# Designing an antibody Fv against a Nitrospirota thioredoxin family protein

The binder covers one helix of the target, a thioredoxin family protein from Nitrospirota, along with the loop leading into it and two neighbouring loop regions.

Target sequence: MIQVTILSRHQCELCDVVLNMARRLQATTPFGLNHVNIDADAQLLARYGSRVPVLLIDQVEIGSGAITEADLRRAIKRARWRKPISRILSRLRATLRRGRPFL

Starting heavy and light variable domains: VH: QVQLVESGGGSVQPGRSLRLSCEASGFTVRDSLMHWVRQPPGKGLEWVSSIYRDDGNIAYADSVKGRFTISRDNARNSLYLQMNSLRLEDTAFYYCAKANVGGSRGSPWREYWGQGTLVTVSS VL: QSVLTQPPSASGTPGQRVTISCSGSSSNIGDAFIYWYQQLPGTAPKLLIYRDNERASGVPDRFSGSRSGTSASLAISGLRSEDEADYYCAATGNSETFGRVFGTGTKVTVL

The two are predicted to dock like this:
Amino acid sequence: MIQVTILSRHQCELCDVVLNMARRLQATTPFGLNHVNIDADAQLLARYGSRVPVLLIDQVEIGSGAITEADLRRAIKRARWRKPISRILSRLRATLRRGRPFL
Amino acid sequence: QVQLVESGGGSVQPGRSLRLSCEASGFTVRDSLMHWVRQPPGKGLEWVSSIYRDDGNIAYADSVKGRFTISRDNARNSLYLQMNSLRLEDTAFYYCAKANVGGSRGSPWREYWGQGTLVTVSS
Amino acid sequence: QSVLTQPPSASGTPGQRVTISCSGSSSNIGDAFIYWYQQLPGTAPKLLIYRDNERASGVPDRFSGSRSGTSASLAISGLRSEDEADYYCAATGNSETFGRVFGTGTKVTVL
């Protein structure tokens, strides 16, 4: 299952909006949702604190700031296509290693 | 302390342009979520535009899209609203505001607003 | 642009409780929290309530907010003459704009 992570801080209006939007979308679109408040983590604050909200999909940073529903839907769609394609490519590599003809 | 001071309002004819300024102190505009909000005299509040951080995090109300441009000058710590092709319905007090985009747990939730600057569009 | 609907006025005598409704639709309130602002004559708006029911710093506990679906309410208990002002609800705009959708405003009169 695709994992969507939203990095946030306390006292963050835009974080509220993006997180609430992601929760609503999750009701109709399957993905895992992880809310991480970074205020207690000095390393995360140094890296992300001035850029919240930060959107990660499967631990890859996709965007930050004014993340729209269209942005999140697009990112999830791309992550889903990437996963099946990667598994198909892995099976093709395994077949080629066994000396089977490609096509 | 945090302060926001708007300027650049005035009276102009329809079709003309004005540029509003919002000088900020006590925080960095570059790292903040900033809004322009307007209020026609004796009427309600209407959101106009927002900017967050550098590059590409800009939004406009449909009523001003294509005519108004929000920008900032990080060196002067200032926010701007360029208003082109002004119409009678653009007559309003214009406020700049700073929203919350992060803080320690237990920090007070505060919003900071300037005093407003009046734009009058009349023939 | 959509707006949130409020009654144009409300009134009460000192000590009474006044409530102000704020109504929207899923398209303008949807994902957002409701904020409440007080605007005294000739001044900028002041935040009273954020996240539907949390009081901003320095706001007395006689101000309270609540929300049910696409409707919200501000209550002022123990009404005082200094509470005579205009009151606005607001939602952070939909995810397309990240701006704010304001209510039509309610003038509160203390009799």
């Amino acid at each position: 299952m695709i994992q969507v992570t939203i990095l946030s801080r306390h006292q963050c209006e835009l974080c509220d909006v993006v997180l609430n939007m992601a929760r609503r979308l999750q009701a109709t679109t399957p993905f895992g949702l992880n809310h991480v408040n970074i205020d207690a983590d000095a390393q995360l604050l140094a890296r992300y604190g001035s850029r919240v909200p930060v959107l990660l999909i499967d631990q890859v940073e996709i965007g930050s700031g004014a993340i729209t529903e269209a942005d999140l839907r697009r990112a999830i769609k791309r992550a889903r296509w990437r996963k099946p394609i990667s598994r198909i490519l892995s099976r093709l590599r395994a077949t080629l290693r066994r000396g089977r003809p490609f096509l | 302390q945090v302060q926001l001071v708007e300027s650049g309002g005035g009276s102009v004819q329809p079709g003309r342009s004005l540029r509003l300024s919002c000088e900020a102190s006590g925080f960095t505009v570059r790292d903040s979520l900033m809004h322009w909000v307007r209020q026609p005299p004796g009427k309600g509040l209407e959101w106009v535009s927002s900017i967050y951080r550098d590059d590409g995090n800009i939004a406009y109300a449909d009523s001003v899209k294509g005519r108004f441009t929000i920008s900032r000058d990080n060196a002067r710590n200032s926010l701007y609203l360029q208003m082109n092709s002004l119409r009678l319905e653009d007559t309003a007090f214009y406020y700049c505001a700073k929203a919350n985009v992060g803080g320690s747990r237990g920090s007070p939730w505060r919003e900071y607003w300037g005093q407003g600057t009046l734009v009058t569009v009349s023939s | 642009q959509s707006v949130l609907t409020q009654p144009p006025s409300a009134s009460g005598t000192p000590g009474q409780r006044v409530t102000i409704s704020c109504s929207g639709s899923s398209s303008n309130i949807g994902d957002a929290f409701i904020y409440w602002y007080q605007q005294l004559p000739g001044t900028a708006p002041k935040l009273l309530i954020y996240r539907d029911n949390e009081r901003a710093s320095g706001v007395p506990d006689r101000f309270s907010g609540s929300r049910s679906g696409t409707s919200a309410s501000l209550a002022i208990s123990g009404l005082r003459s200094e509470d005579e002002a205009d009151y606005y609800c607001a939602a952070t705009g939909n995810s397309e704009t990240f701006g704010r959708v304001f209510g039509t405003g309610t003038k509160v009169t203390v009799l």

The helix presents E13, L14, D16, V17, N20, M21 and R24. The loop R9–C12 precedes it, and S50–V52 and G65–T68 lie alongside. Target residues have no prefix, while binder residues carry H: (heavy) or L: (light) and are numbered sequentially along each chain.

All structures and outcomes here come from computation, and none is measured in an assay. Each trial is compared with the reference, the best design so far.

## 1. H:G103→W

Given H:G103→W in CDR-H3, predicted binding drops sharply, and the starting design remains the reference. The glycine makes a backbone hydrogen bond with H10, whereas the tryptophan variant cannot be placed on the target with confidence. A loop lying this close probably has little room for a side chain, or needs glycine's backbone freedom.

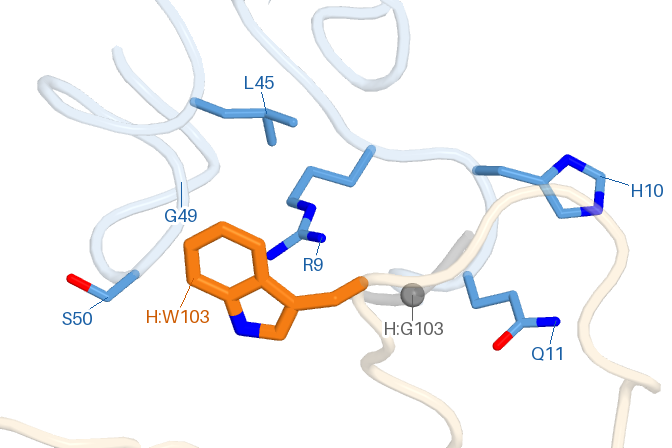
H:G103→W near R9, H10, Q11 and S50, with the old side chain gray, the new one orange and target residues blue. Throughout, dashed lines are the polar contacts of just the one model drawn; some don't hold up in repeat predictions, and the text doesn't count them.

## 2. L:F33→N

The L:F33→N variant's predicted affinity is higher, and it becomes the reference. In CDR-L1, phenylalanine rests against D16, while asparagine hydrogen-bonds to both D16 and N20. An amide likely suits this polar face of the helix better than a hydrophobic ring.

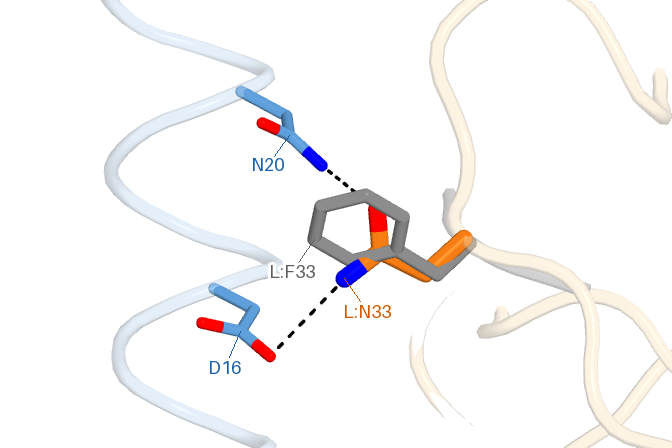
L:F33→N beside D16 and N20.

## 3. H:L33→I

Set against the reference, H:L33→I is about indistinguishable in modelled binding and is not kept. This CDR-H1 side chain trades contact with E13 for contact with L14. Elsewhere, L:D31 shifts its packing from R24 to M21. Either aliphatic shape appears to fit.

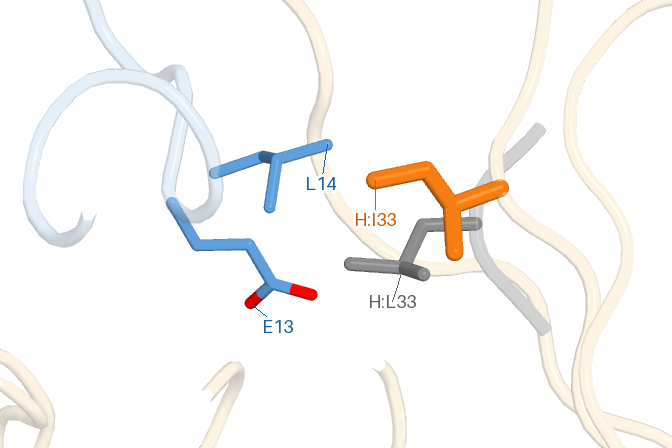
H:L33→I beside E13 and L14.

## 4. L:N33→Q

With L:N33→Q, predicted binding holds steady, so asparagine stays. The longer glutamine lies against D16 without either hydrogen bond. This suggests that polarity matters more here than those particular bonds.

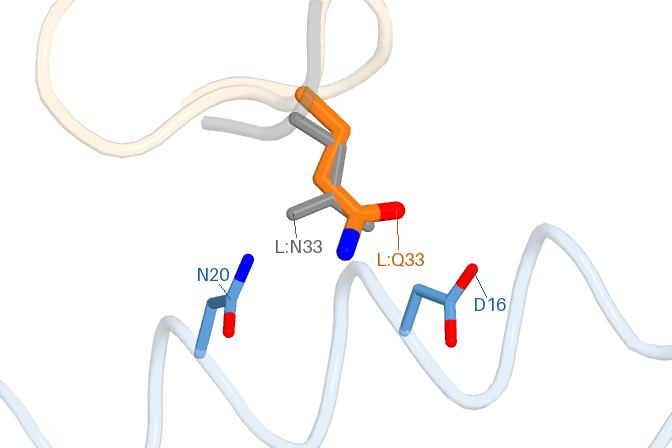
L:N33→Q beside D16 and N20.

## 5. H:R105→S and L:G93→P

Together, H:R105→S and L:G93→P are predicted to enhance affinity, and both enter the reference. In CDR-H3, serine keeps the arginine's contact with H10 while removing a positive charge near the basic R9–H10 stretch. In CDR-L3, glycine grazes V17 and proline grazes R24.

Nearby, L:S95 gains contact with A66 and a hydrogen bond to the I67 backbone, and L:E96 settles against T68, although L:N33 loses its bond to N20. This trial cannot apportion the gain between the mutations.

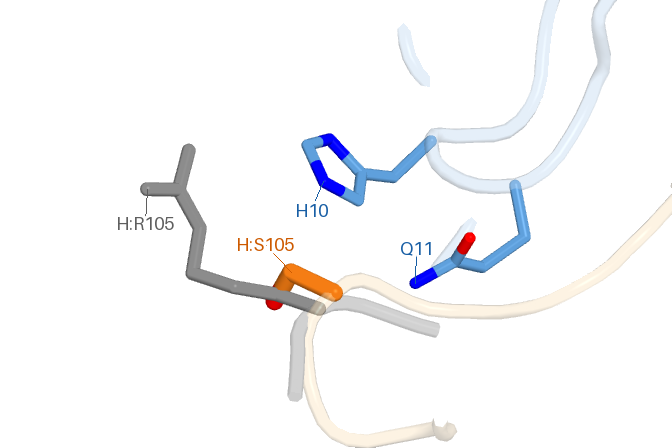
H:R105→S beside H10 and Q11.

## 6. L:E96→G

Computed binding after L:E96→G is reduced, and glutamate is retained. Its contact with T68 gives way to faint contacts with V17 and I67, and neighbouring L:S95 loses its hold on A66, I67 and T68. In this sequence context, glycine seems to loosen the seating of CDR-L3.

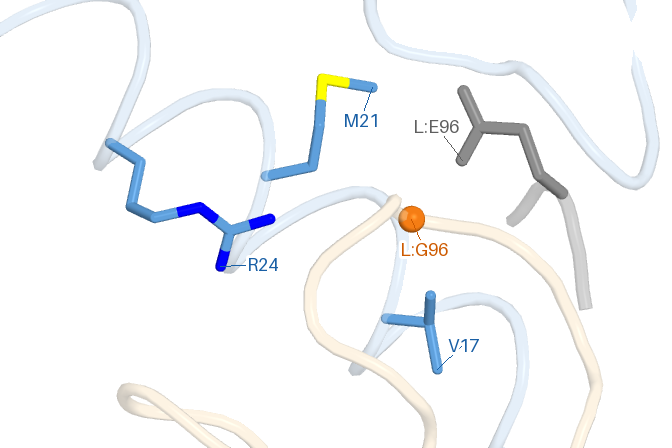
L:E96→G near V17, M21 and R24, with the old binder overlaid on the new pose.

## 7. H:G103→N, H:W109→L and L:N33→F

Given H:G103→N, H:W109→L and L:N33→F, predicted binding falls steeply, and none is kept. H:N103 lacks the glycine's backbone bonds to H10 and Q11. H:L109 makes a backbone hydrogen bond to Q11 in place of the tryptophan's packing on Q11 and E13. L:F33 exchanges a hydrogen bond to D16 for packing against D16, L19 and R23.

The whole binder shifts, and H:Y52 and H:R53 lose contacts. Trials 1 and 2 cast suspicion on H:N103 and L:F33, but the individual costs are unresolved.

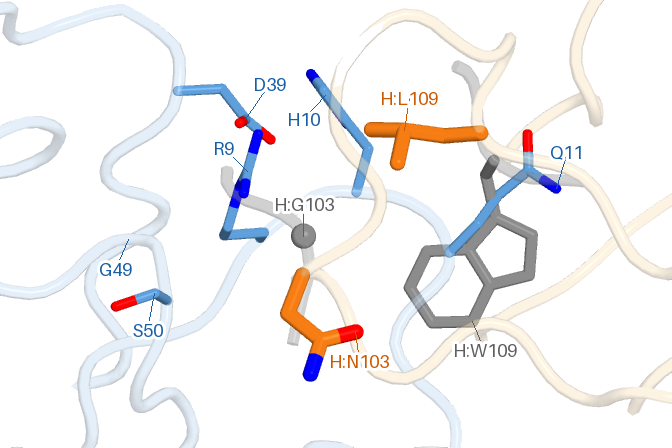
H:W109→L and H:G103→N near R9, H10, Q11 and D39, with the old binder overlaid on the new pose.

## 8. H:S104→P

The H:S104→P variant's expected affinity is about the same, and the reference stands. Serine touches D39 and makes a backbone hydrogen bond to Q11, while proline only brushes R9, Q11 and D39. The serine's contacts appear dispensable, unless a stiffer CDR-H3 offsets their loss.

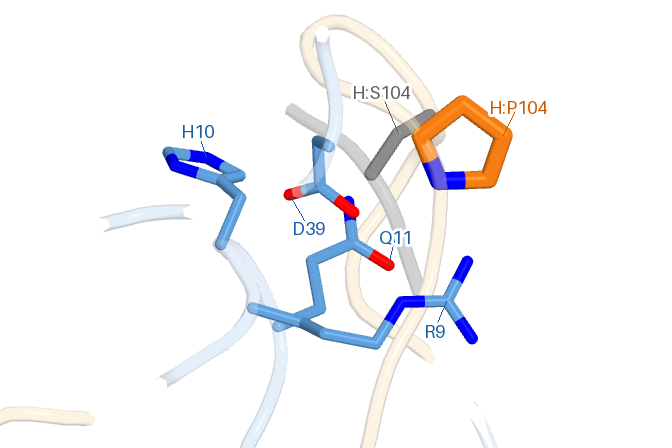
H:S104→P near R9, H10, Q11 and D39.

## 9. H:N57→Y

Compared with the reference, H:N57→Y is far inferior in predicted binding and is discarded. The CDR-H2 asparagine hydrogen-bonds to the A66 backbone, whereas tyrosine merely leans on A66, which L:S95 stops contacting. The exposed backbone probably favors a compact polar partner over a bulky ring.

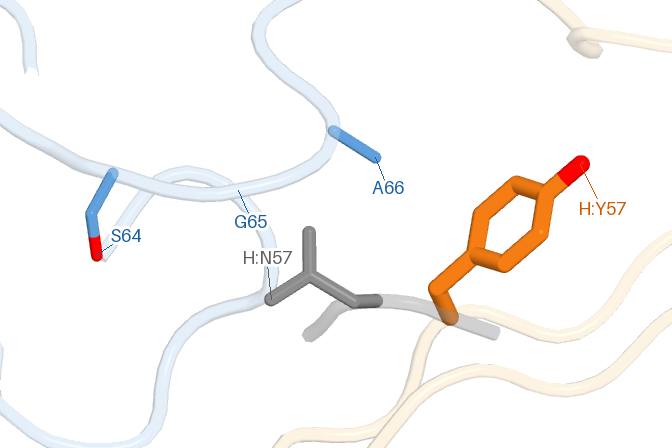
H:N57→Y beside S64, G65 and A66.

## 10. H:S104→P and L:P93→G

With H:S104→P and L:P93→G, modelled binding stays level, and neither is adopted. H:P104 again gives up the serine's contacts with Q11 and D39 for glancing ones. L:G93 brushes V17 instead of R24, and L:N33 regains its bond to N20. Since H:S104→P alone is neutral, L:P93 seems to add little, which points indirectly to H:R105→S as the useful change in trial 5.

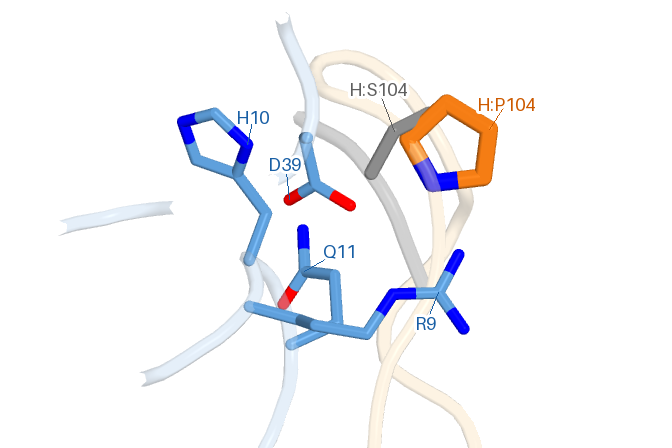
H:S104→P near R9, H10, Q11 and D39.

## 11. L:A32→S and L:S95→G

The pair L:A32→S and L:S95→G is predicted to reduce affinity and is not kept. In CDR-L1, alanine's faint contact with N20 disappears. L:G95 loses the serine's packing on A66 and T68 and its bond to the I67 backbone, and L:E96 leaves T68. These larger losses make the missing serine the likelier cause, though it is not tested alone.

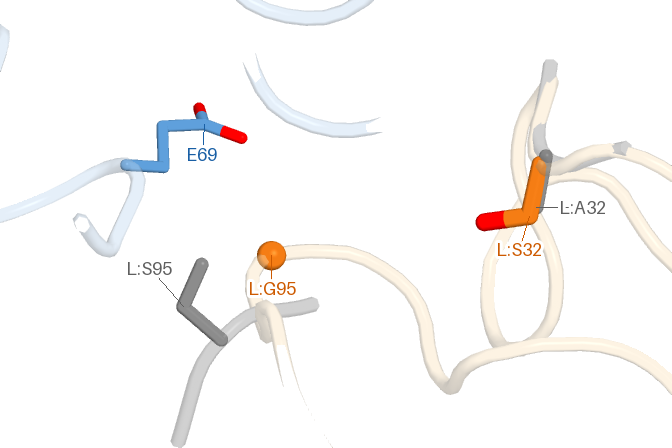
L:S95→G and L:A32→S with E69, and the old binder overlaid on the new pose.

## 12. H:L33→M, H:E111→S and L:S95→A

Computed binding after H:L33→M, H:E111→S and L:S95→A is much weaker, leaving the reference unchanged. Methionine contacts L14 instead of E13, like the isoleucine tolerated in trial 3. H:S111 removes a negative charge close to E13 and makes no lasting contact. L:A95 still touches A66 but loses T68 and the bond to I67. The missing hydroxyl may contribute, but the contacts do not readily explain so large a drop.

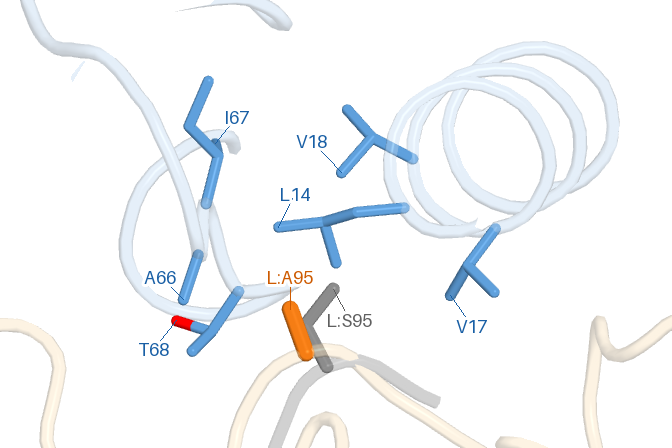
L:S95→A near V17, A66, I67 and T68.

## 13. H:W109→Y and L:S95→T

Given H:W109→Y and L:S95→T, predicted binding drops, and both are set aside. Tyrosine keeps the tryptophan's contact with Q11 but not with E13. Threonine preserves the bond to I67 and packs against V17, A66 and I67, losing T68. Either the smaller ring or the added methyl could be responsible, and keeping the hydroxyl does not rescue this pair.

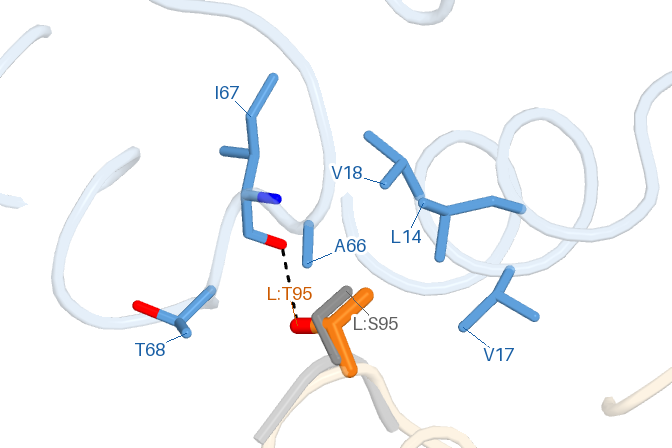
L:S95→T near V17, A66, I67 and T68.

## 14. H:G102→Y and H:S105→N

The variant with H:G102→Y and H:S105→N has lower predicted affinity and is not carried forward. Asparagine contacts H10 just as serine does. Tyrosine packs against R9, C12 and V52, but the glycine's backbone bond with Q11 goes, as does that between H:N100 and E13. The new packing probably fails to repay the disrupted backbone pairing, though the two mutations are not separated.

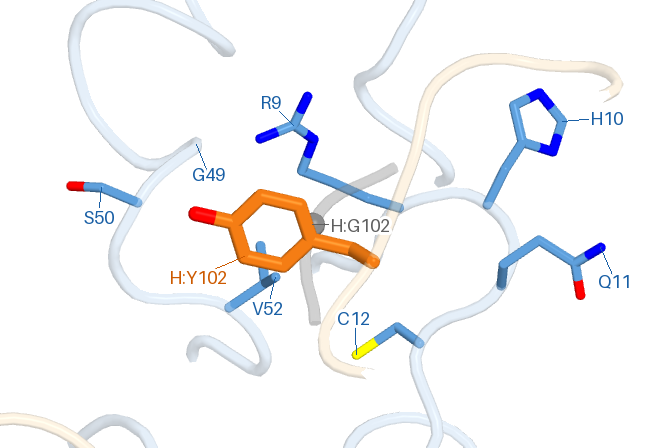
H:G102→Y near R9, Q11, C12 and V52.

## 15. H:G56→L, L:P93→G and L:E96→G

Set against the reference, the combination of H:G56→L, L:P93→G and L:E96→G is superior in predicted binding and replaces it. Neither residue at H:56, in CDR-H2, makes a steady target contact. L:G93 grazes V17 instead of R24, and L:G96 trades packing on T68 for light contacts with V17, M21, I67 and T68. Elsewhere, H:W109 reaches C12, and L:D31 and L:N33 engage N20, while H:V101 loses its backbone bond with Q11.

L:E96→G alone is unfavorable in trial 6, so its effect seems to depend on context. The two glycines may let CDR-L3 reseat, or the leucine may act indirectly, but the contacts do not settle this.

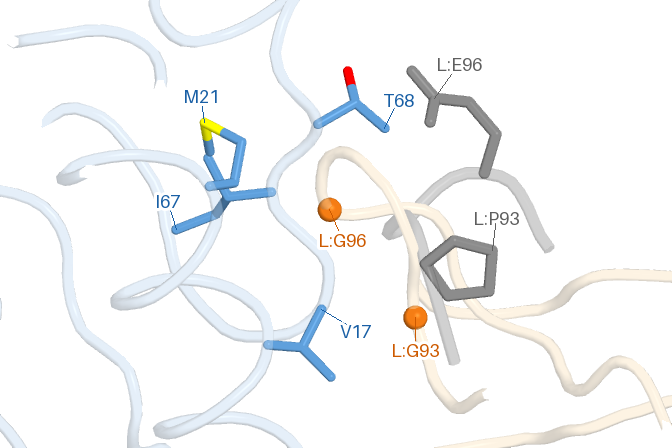
L:E96→G and L:P93→G near V17, M21, I67 and T68, with the old binder overlaid on the new pose.

## The final design

The best design overall comes from trial 15: VH: QVQLVESGGGSVQPGRSLRLSCEASGFTVRDSLMHWVRQPPGKGLEWVSSIYRDDLNIAYADSVKGRFTISRDNARNSLYLQMNSLRLEDTAFYYCAKANVGGSSGSPWREYWGQGTLVTVSS VL: QSVLTQPPSASGTPGQRVTISCSGSSSNIGDANIYWYQQLPGTAPKLLIYRDNERASGVPDRFSGSRSGTSASLAISGLRSEDEADYYCAATGNSGTFGRVFGTGTKVTVL

It differs from the start by H:G56→L, H:R105→S, L:F33→N and L:E96→G. Its predicted binding is far better, and its interface is modelled with confidence. L:S95 now hydrogen-bonds to R24 and pairs its backbone with E69.

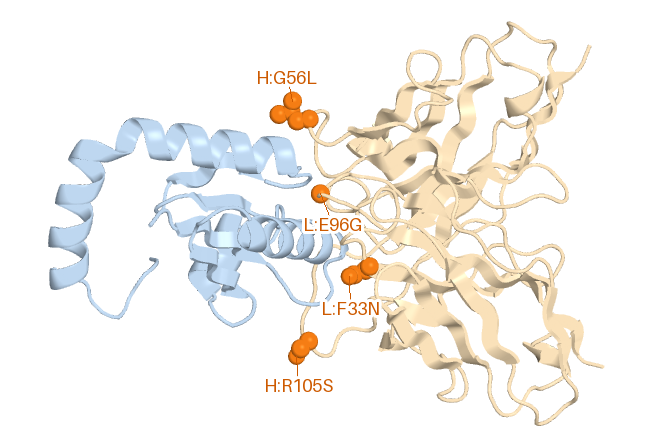
The final complex, with the target pale blue, the binder pale orange and side chains that differ from the start as orange spheres.

## What this target wants from a binder

The predictions favor a slim CDR-H3 whose backbone pairs with H10, Q11 and E13 through H:G103, H:G102 and H:N100. They favor an amide at L:33, facing D16 and N20, and asparagine at H:57 for the A66 backbone. Serine at H:105 and L:95 and tryptophan at H:109 are also preferred, on evidence from combined mutations.

The final model retains salt bridges from L:R100 to E13, L:R51 to D16 and L:D31 to R24, with H:Y52 and L:F98 covering L14. These positions are never mutated, so their importance is inferred from structure alone.

H:33 tolerates isoleucine and H:104 tolerates proline. The predictions argue against bulk at H:103 and probably H:102, against aromatic rings at H:57 and L:33, and against judging L:E96→G apart from its sequence context.